Designing a minibinder against a periplasmic heavy metal sensor

The target is a periplasmic heavy metal sensor from Acetobacteraceae.

Target sequence: MMKKMLLAAAVMTGLAGTAGHAALAHDAPPPPPPGEGCGGHGPHHGHLLSLHGITLTSAQHKKLAALMHGDHPDFRADMEQERALHKQLRTLLTTPGTVDQASLTSVEQQLDALHQKREAQRLQFEVKIHDILTPDQLAQIKDRQDKIDALHEQLHALMEPPPPPQK

The starting binder has 63 residues, forming two helices joined by a loop: QEELEEIFEELKEASEELEEILEDIEEGGDYDPSDKDMAQEMLDNVEESMANILEQMIKEKKQ

The two are predicted to dock like this:
């Protein structure tokens, strides 16, 4: 019987990304990006720490399993809350006559608060992953991501149209 | 060995739950992309851990 792990291994060896830092900044007026820059491309590169190629101990695997089983948001409750707020927006915008702008503003503020809460929860989960790892493992993650970023820059340079003739 | 197999099964159960959650998010519509970002990140991490455990178990059988 084919195991999901074979498919997951193929996916995970492909394109681990760091675009999550840029996505996190999208929902708030963030400070300017740090000098390192956010080097991720595409939506598949949405998280900050990729464990790809990192050897974990049995103790680290056990801590990771515990996080996955108990220490995360209730995703279904969050999904229902988002849907309810979007339904309110649609009702307000499809009601004939003068739009109730105070209610629109109130729902927008609730959506903003929900998105901020979710991004804070995601970042705290990244901190929990960080805390499982050793300094050497964190350095390996950084080194591999730096190399991946450099290869992406080489690929993009080869695929770019030539610059226009200098005038 | 038996501890690694037990951990692998815990991670496999988590991966199946996360895949169901991701399907529910996409089928429901009216979602913000951030709704699934954390669940997808958790799934990616679970899958990497499972692959790492499998490699460790294969190495131990060769020795």
């Amino acid at each position: 019987m084919m195991k999901k792990m074979l498919l997951a291994a193929a996916v995970m060896t492909g394109l681990a990304g760091t675009a999550g830092h840029a996505a996190l900044a999208h929902d708030a007026p963030p400070p300017p990006p740090p000098g390192e820059g956010c080097g991720g491309h595409g939506p598949h590169h949405g998280h900050l720490l990729s464990l790809h190629g990192i050897t974990l101990t049995s103790a680290q695997h056990k801590k990771l399993a515990a996080l996955m089983h108990g220490d995360h948001p209730d995703f279904r409750a969050d999904m229902e809350q988002e849907r309810a707020l979007h339904k309110q927006l649609r009702t307000l915008l499809t009601t004939p006559g003068t739009v109730d702008q105070a209610s629109l503003t109130s729902v927008e503020q609730q959506l903003d608060a929900l998105h901020q809460k979710r991004e804070a929860q995601r970042l705290q989960f990244e901190v929990k992953i960080h805390d499982i790892l050793t300094p050497d493992q964190l350095a390996q993650i950084k080194d591999r991501q730096d190399k991946i970023d450099a290869l992406h820059e080489q690929l993009h340079a080869l695929m770019e149209p030539p610059p226009p003739p200098q005038k | 060995q038996e501890e690694l197999e037990e951990i692998f099964e815990e991670l496999k159960e988590a991966s199946e739950e996360l895949e169901e959650i991701l399907e529910d998010i996409e089928e429901g519509g009216d979602y913000d992309p951030s709704d699934k970002d954390m669940a997808q990140e958790m799934l990616d991490n679970v899958e990497e851990s499972m692959a790492n455990i499998l490699e460790q178990m294969i190495k131990e059988k060769k020795q």

The site is mostly helical. It includes nonpolar target residues (M68, F75, F125), histidines (H61, H69) and charged side chains (R76, R118, R122, E126), with a loop around L51 alongside. Nothing here was tested at the bench: all structures and binding effects are computed. Each trial alters the baseline, the best design so far.

1. What happens with I53->Q, in the binder's second helix? Predicted binding is greatly reduced. I53 rests against target H61, whereas the glutamine variant cannot be placed reliably on the target. A nonpolar surface probably suits that ring better than an amide does.

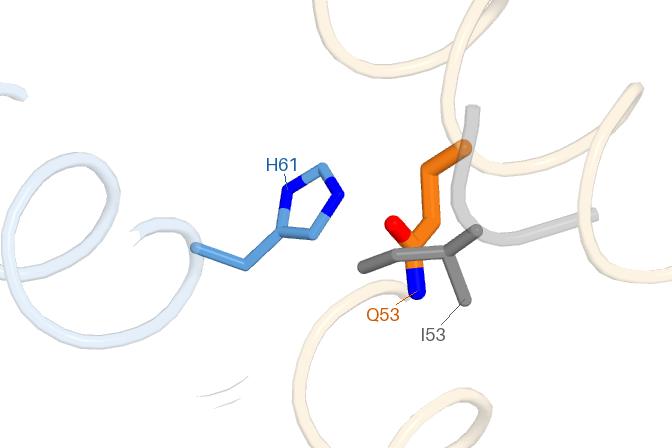
I53->Q beside target H61, with the old side chain gray, the new one orange and target residues blue. These views use one predicted model apiece and draw its polar contacts as dashes; the description keeps to bonds found in a majority of the models.

2. How about I53->D together with G28->Y, at the end of the first helix? The modelled interaction gets much weaker. G28 only grazes target R83 and I53 lies against H61, but the variant has no dependable binding position. Neither substitution can be blamed separately, although a polar residue at 53 again accompanies a large loss.

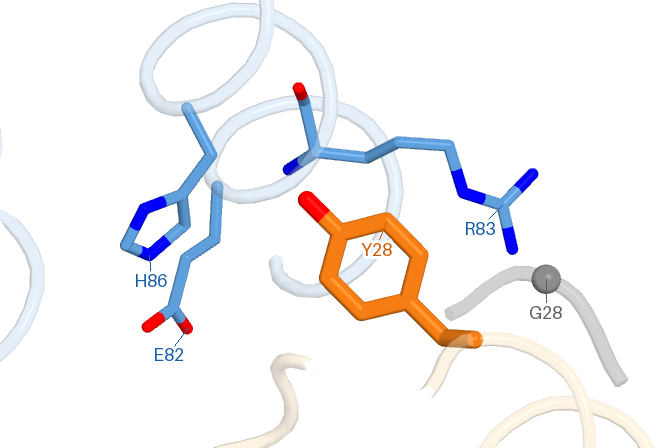
G28->Y near target E82, R83 and H86.

3. What does L11->I do in the first helix? It sharply reduces predicted binding. L11 sits against target A65; with isoleucine, the arrangement of the complex becomes uncertain. Both side chains are nonpolar, so shape is the likely issue: isoleucine branches nearer the backbone and is less comfortable in a helix.

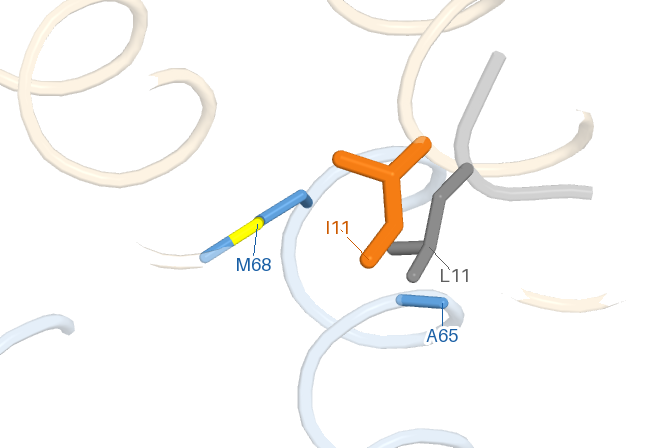
L11->I with target A65 and M68.

4. Does D32->E, in the binder's loop, matter? Predicted binding is essentially unchanged. Either acid lies near the like charge of target E82, so the longer side chain presumably keeps the repulsion. The binder shifts and its D30 loses a salt bridge to target R90, at no evident cost. D32 stays.

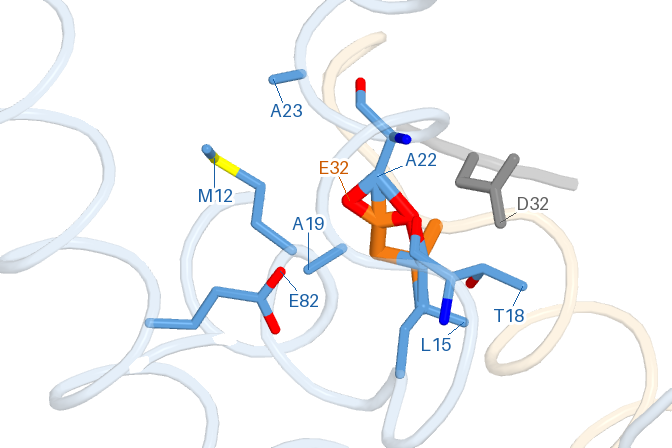
D32->E with target residues including E82, the old binder overlaid on the new pose.

5. What follows from E41->K and D44->A in the second helix? The modelled interaction weakens greatly. Originally E41 touches target H47 and lies near the like-charged E126, while D44 just brushes H47. Lysine might seem a natural partner for E126, but the variant finds no convincing placement, and the old contacts do not tell us why or which substitution is responsible.

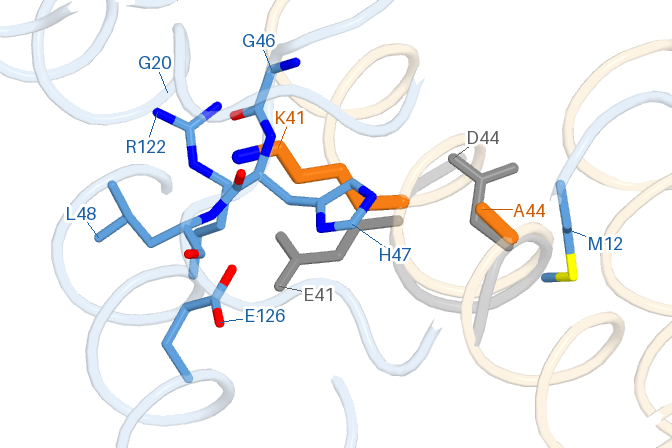
E41->K and D44->A near target H47, L48 and E126, the variant overlaid on the earlier pose.

6. What comes of E17->Y, midway along the first helix? Predicted binding is improved. The glutamate has no persistent partner on the target, while tyrosine lies against H72, plausibly because its broad ring offers more surface to the histidine. Binder E48 also gains a hydrogen bond to the backbone of target G53. Y17 joins the baseline.

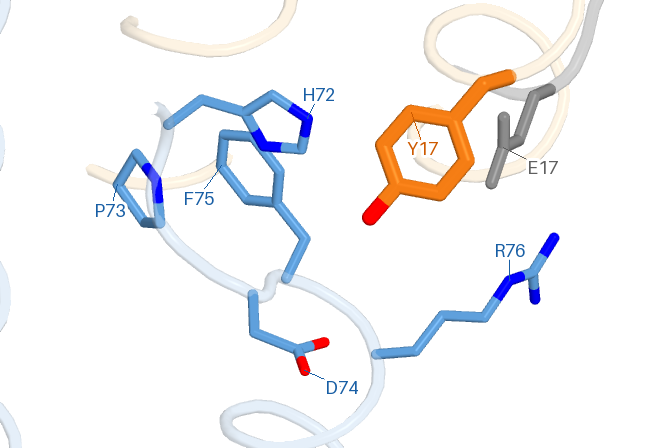
E17->Y with target H72, P73, D74, F75 and R76.

7. And D35->Q, early in the second helix? The modelled interaction gets weaker. D35 forms a salt bridge with target R118, whereas Q35 only skims M68 and F125. The binder shifts, its D30 losing target H86 and R90 and its N45 a hydrogen bond to the L49 backbone. In this baseline, the charge at 35 seems to help hold the binder in place, and it is retained.

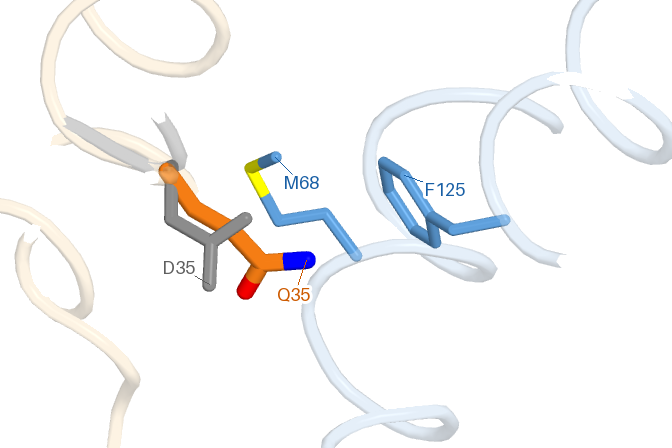
D35->Q with target M68 and F125, the old binder overlaid on the new pose.

8. How do S34->D and M38->F fare together in that helix? The modelled interaction gets stronger. S34 hardly reaches target E119 and R122, but D34 forms a salt bridge with R122. F38 meets the same P73, F75, R122 and F125 as the methionine, perhaps filling this largely nonpolar patch better. Binder D32 and D35 also pair with R122, though D35 fits less closely against R118. Both substitutions are kept, and their contributions cannot be separated.

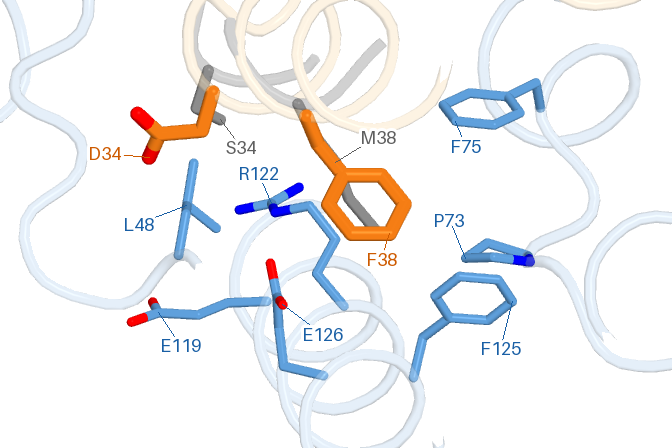
S34->D and M38->F with target residues including P73, F75, R122 and F125.

9. What about I7->W, early in the first helix? Predicted binding falls steeply. Tryptophan touches target H61 and K62 just as isoleucine does, so the contacts do not explain the loss. The much larger ring may simply fit poorly.

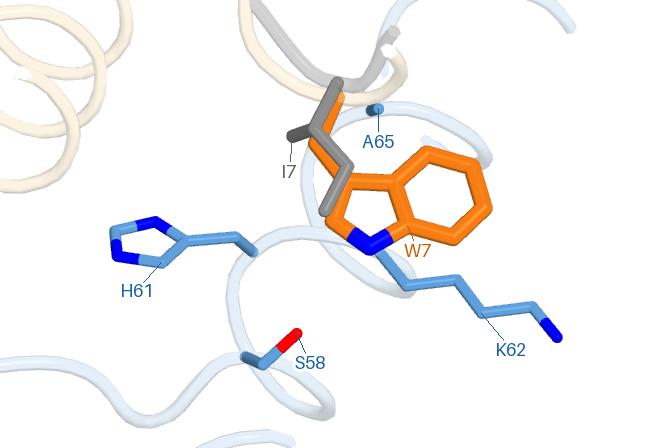
I7->W with target S58, H61, K62 and A65.

10. Where does E10->L, a turn further along, leave us? The modelled interaction is about as strong as before. The backbone hydrogen bond to target H69 survives, as it needs no particular side chain. Leucine adds contact with A65 and H69 without a clear benefit, so E10 remains.

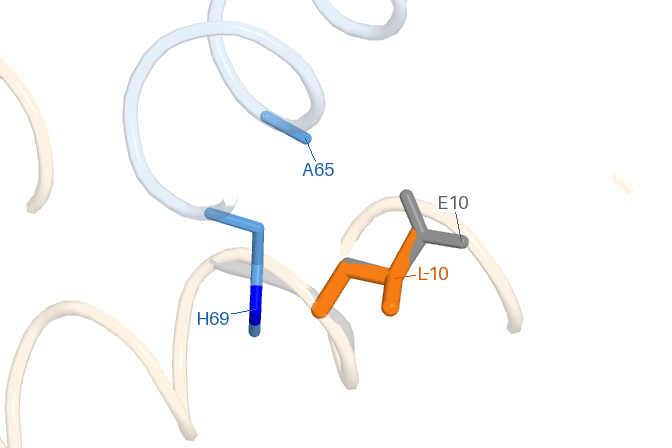
E10->L with target A65 and H69, the old binder overlaid on the new pose.

11. What is the effect of S49->G in the second helix? Predicted binding is reduced. Serine hydrogen-bonds to target H61; glycine scarcely touches it, and the binder shifts. The missing hydroxyl is a likely cause, and glycine may also loosen the helix.

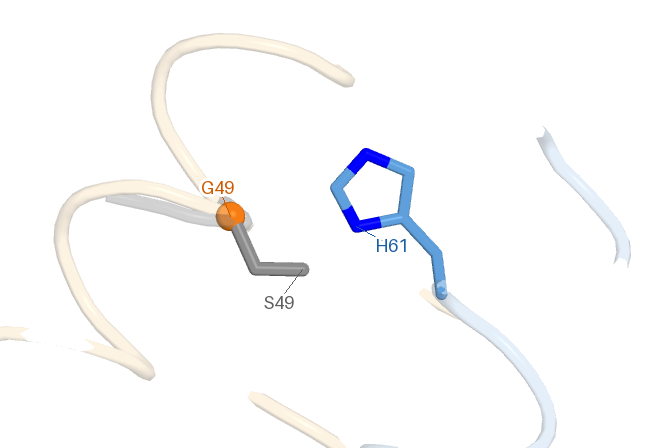
S49->G beside target H61, the old binder overlaid on the new pose.

12. How does E20->D play out in the first helix? It leaves predicted binding effectively unchanged. E20 makes a salt bridge with target R76, which the shorter aspartate hardly reaches. Meanwhile binder D35 settles against target R118, and binder E41 hydrogen-bonds to the L48 backbone. The bridge appears dispensable or compensated, but the baseline keeps E20.

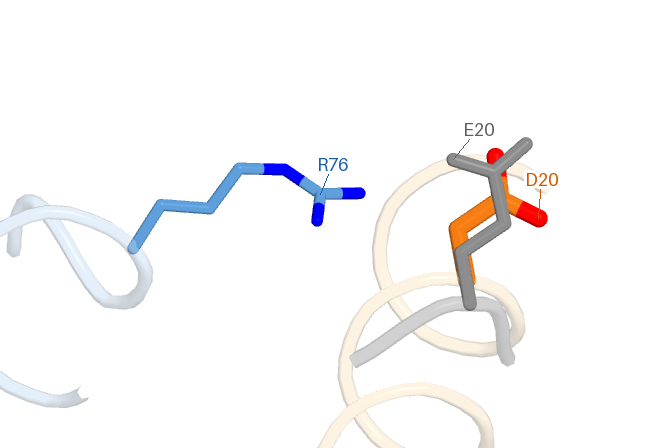
E20->D beside target R76.

13. What does E41->H bring to the second helix? It strengthens the modelled interaction. E41 now touches target L48 and hydrogen-bonds to the L49 backbone, but still faces the negative E126. H41 lies against all three and hydrogen-bonds to E126, probably turning repulsion into attraction. Binder F38 gains contact with L48, while L11 loses target L64 and D32 its bridge to R122. H41 is carried forward. Given trial 5, removing the acid is no guarantee; histidine's shape may matter, or D44->A may have caused that loss.

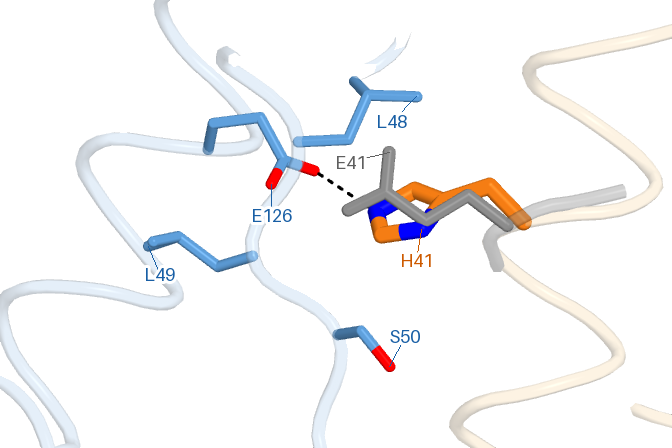
E41->H with target L48, L49, S50 and E126.

14. Is predicted binding sensitive to E13->V in the first helix? It stays about level. Glutamate and valine both lean against target H69, suggesting that this contact does not depend on charge. E13 is retained.

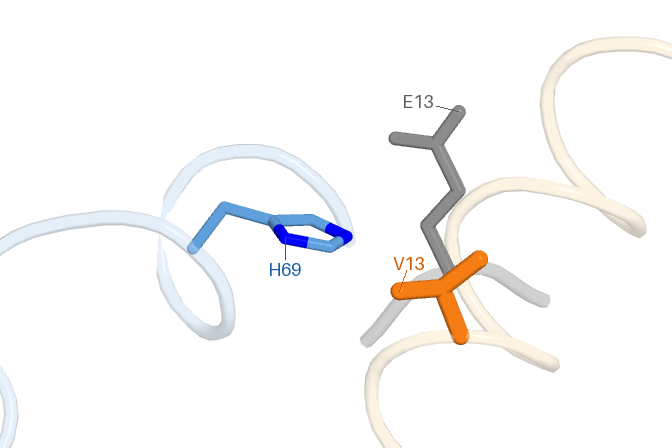
E13->V beside target H69.

15. What of its neighbour, A14->F? The modelled interaction holds roughly steady. Alanine touches target M68, and phenylalanine reaches H72 too. Binder L18, D34 and M42 gain contacts with target F75, H45 and P73 respectively, while E13 loses H69. There seems to be room for a ring but no clear reward, and A14 stays.

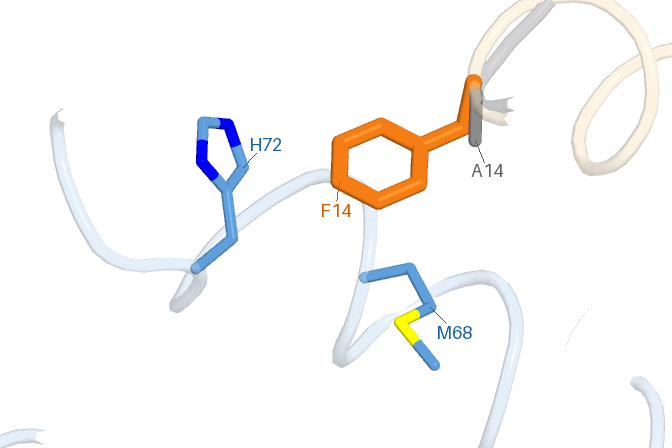
A14->F with target M68 and H72, the old binder overlaid on the new pose.

16. What does D35->Q do in the present baseline? Predicted binding is about the same. D35 bridges to target R118 and R122 but sits near the like-charged D78. Q35 instead hydrogen-bonds to D78 and R122 and rests against F75 and R118, while binder D34 is no longer close to target E119. Substitutions adopted since trial 7, perhaps D34 with its own hold on R122, may make this charge less necessary. D35 remains.

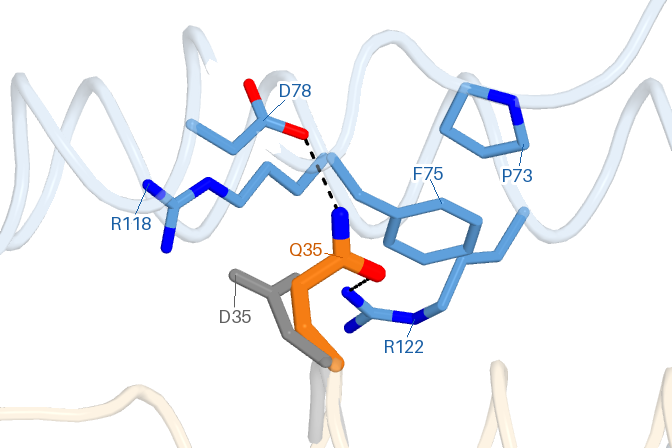
D35->Q with target F75, D78, R118 and R122, the old binder overlaid on the new pose.

The best design comes from trial 13 and carries E17->Y, S34->D, M38->F and E41->H. Its predicted binding is far stronger than the starting design's, and its interface is modelled with confidence.

Final sequence: QEELEEIFEELKEASEYLEEILEDIEEGGDYDPDDKDFAQHMLDNVEESMANILEQMIKEKKQ

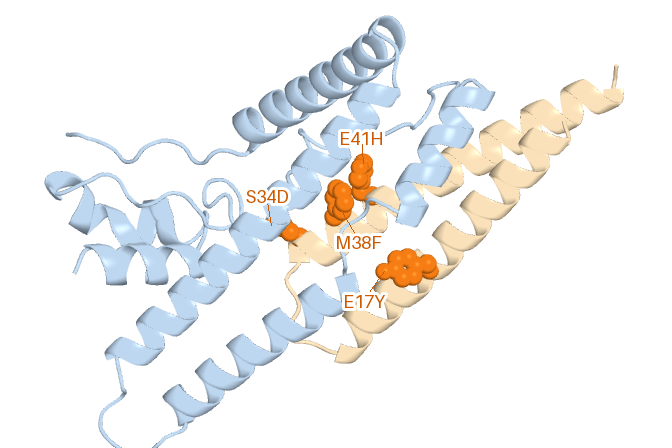
The final complex, with the target pale blue, the binder pale orange and side chains that differ from the start as orange spheres.

So what does this target want? The predictions favor keeping binder I7, L11 and I53 as nonpolar contacts around target H61, K62 and A65, with the S49 hydroxyl bonding to H61. They favor an aromatic ring at 17 against target H72 and a histidine at 41 facing E126. They also favor, as a pair, an acid at 34 beside target R122 and a phenylalanine at 38 against P73, F75 and F125. Binder D35 is worth keeping for R118, though its importance depends on the surrounding design. Positions 10, 13, 14, 20 and 32 tolerate the substitutions tried. The predictions argue against tryptophan at 7, isoleucine at 11, glycine at 49, polar residues at 53, and lysine at 41 combined with alanine at 44.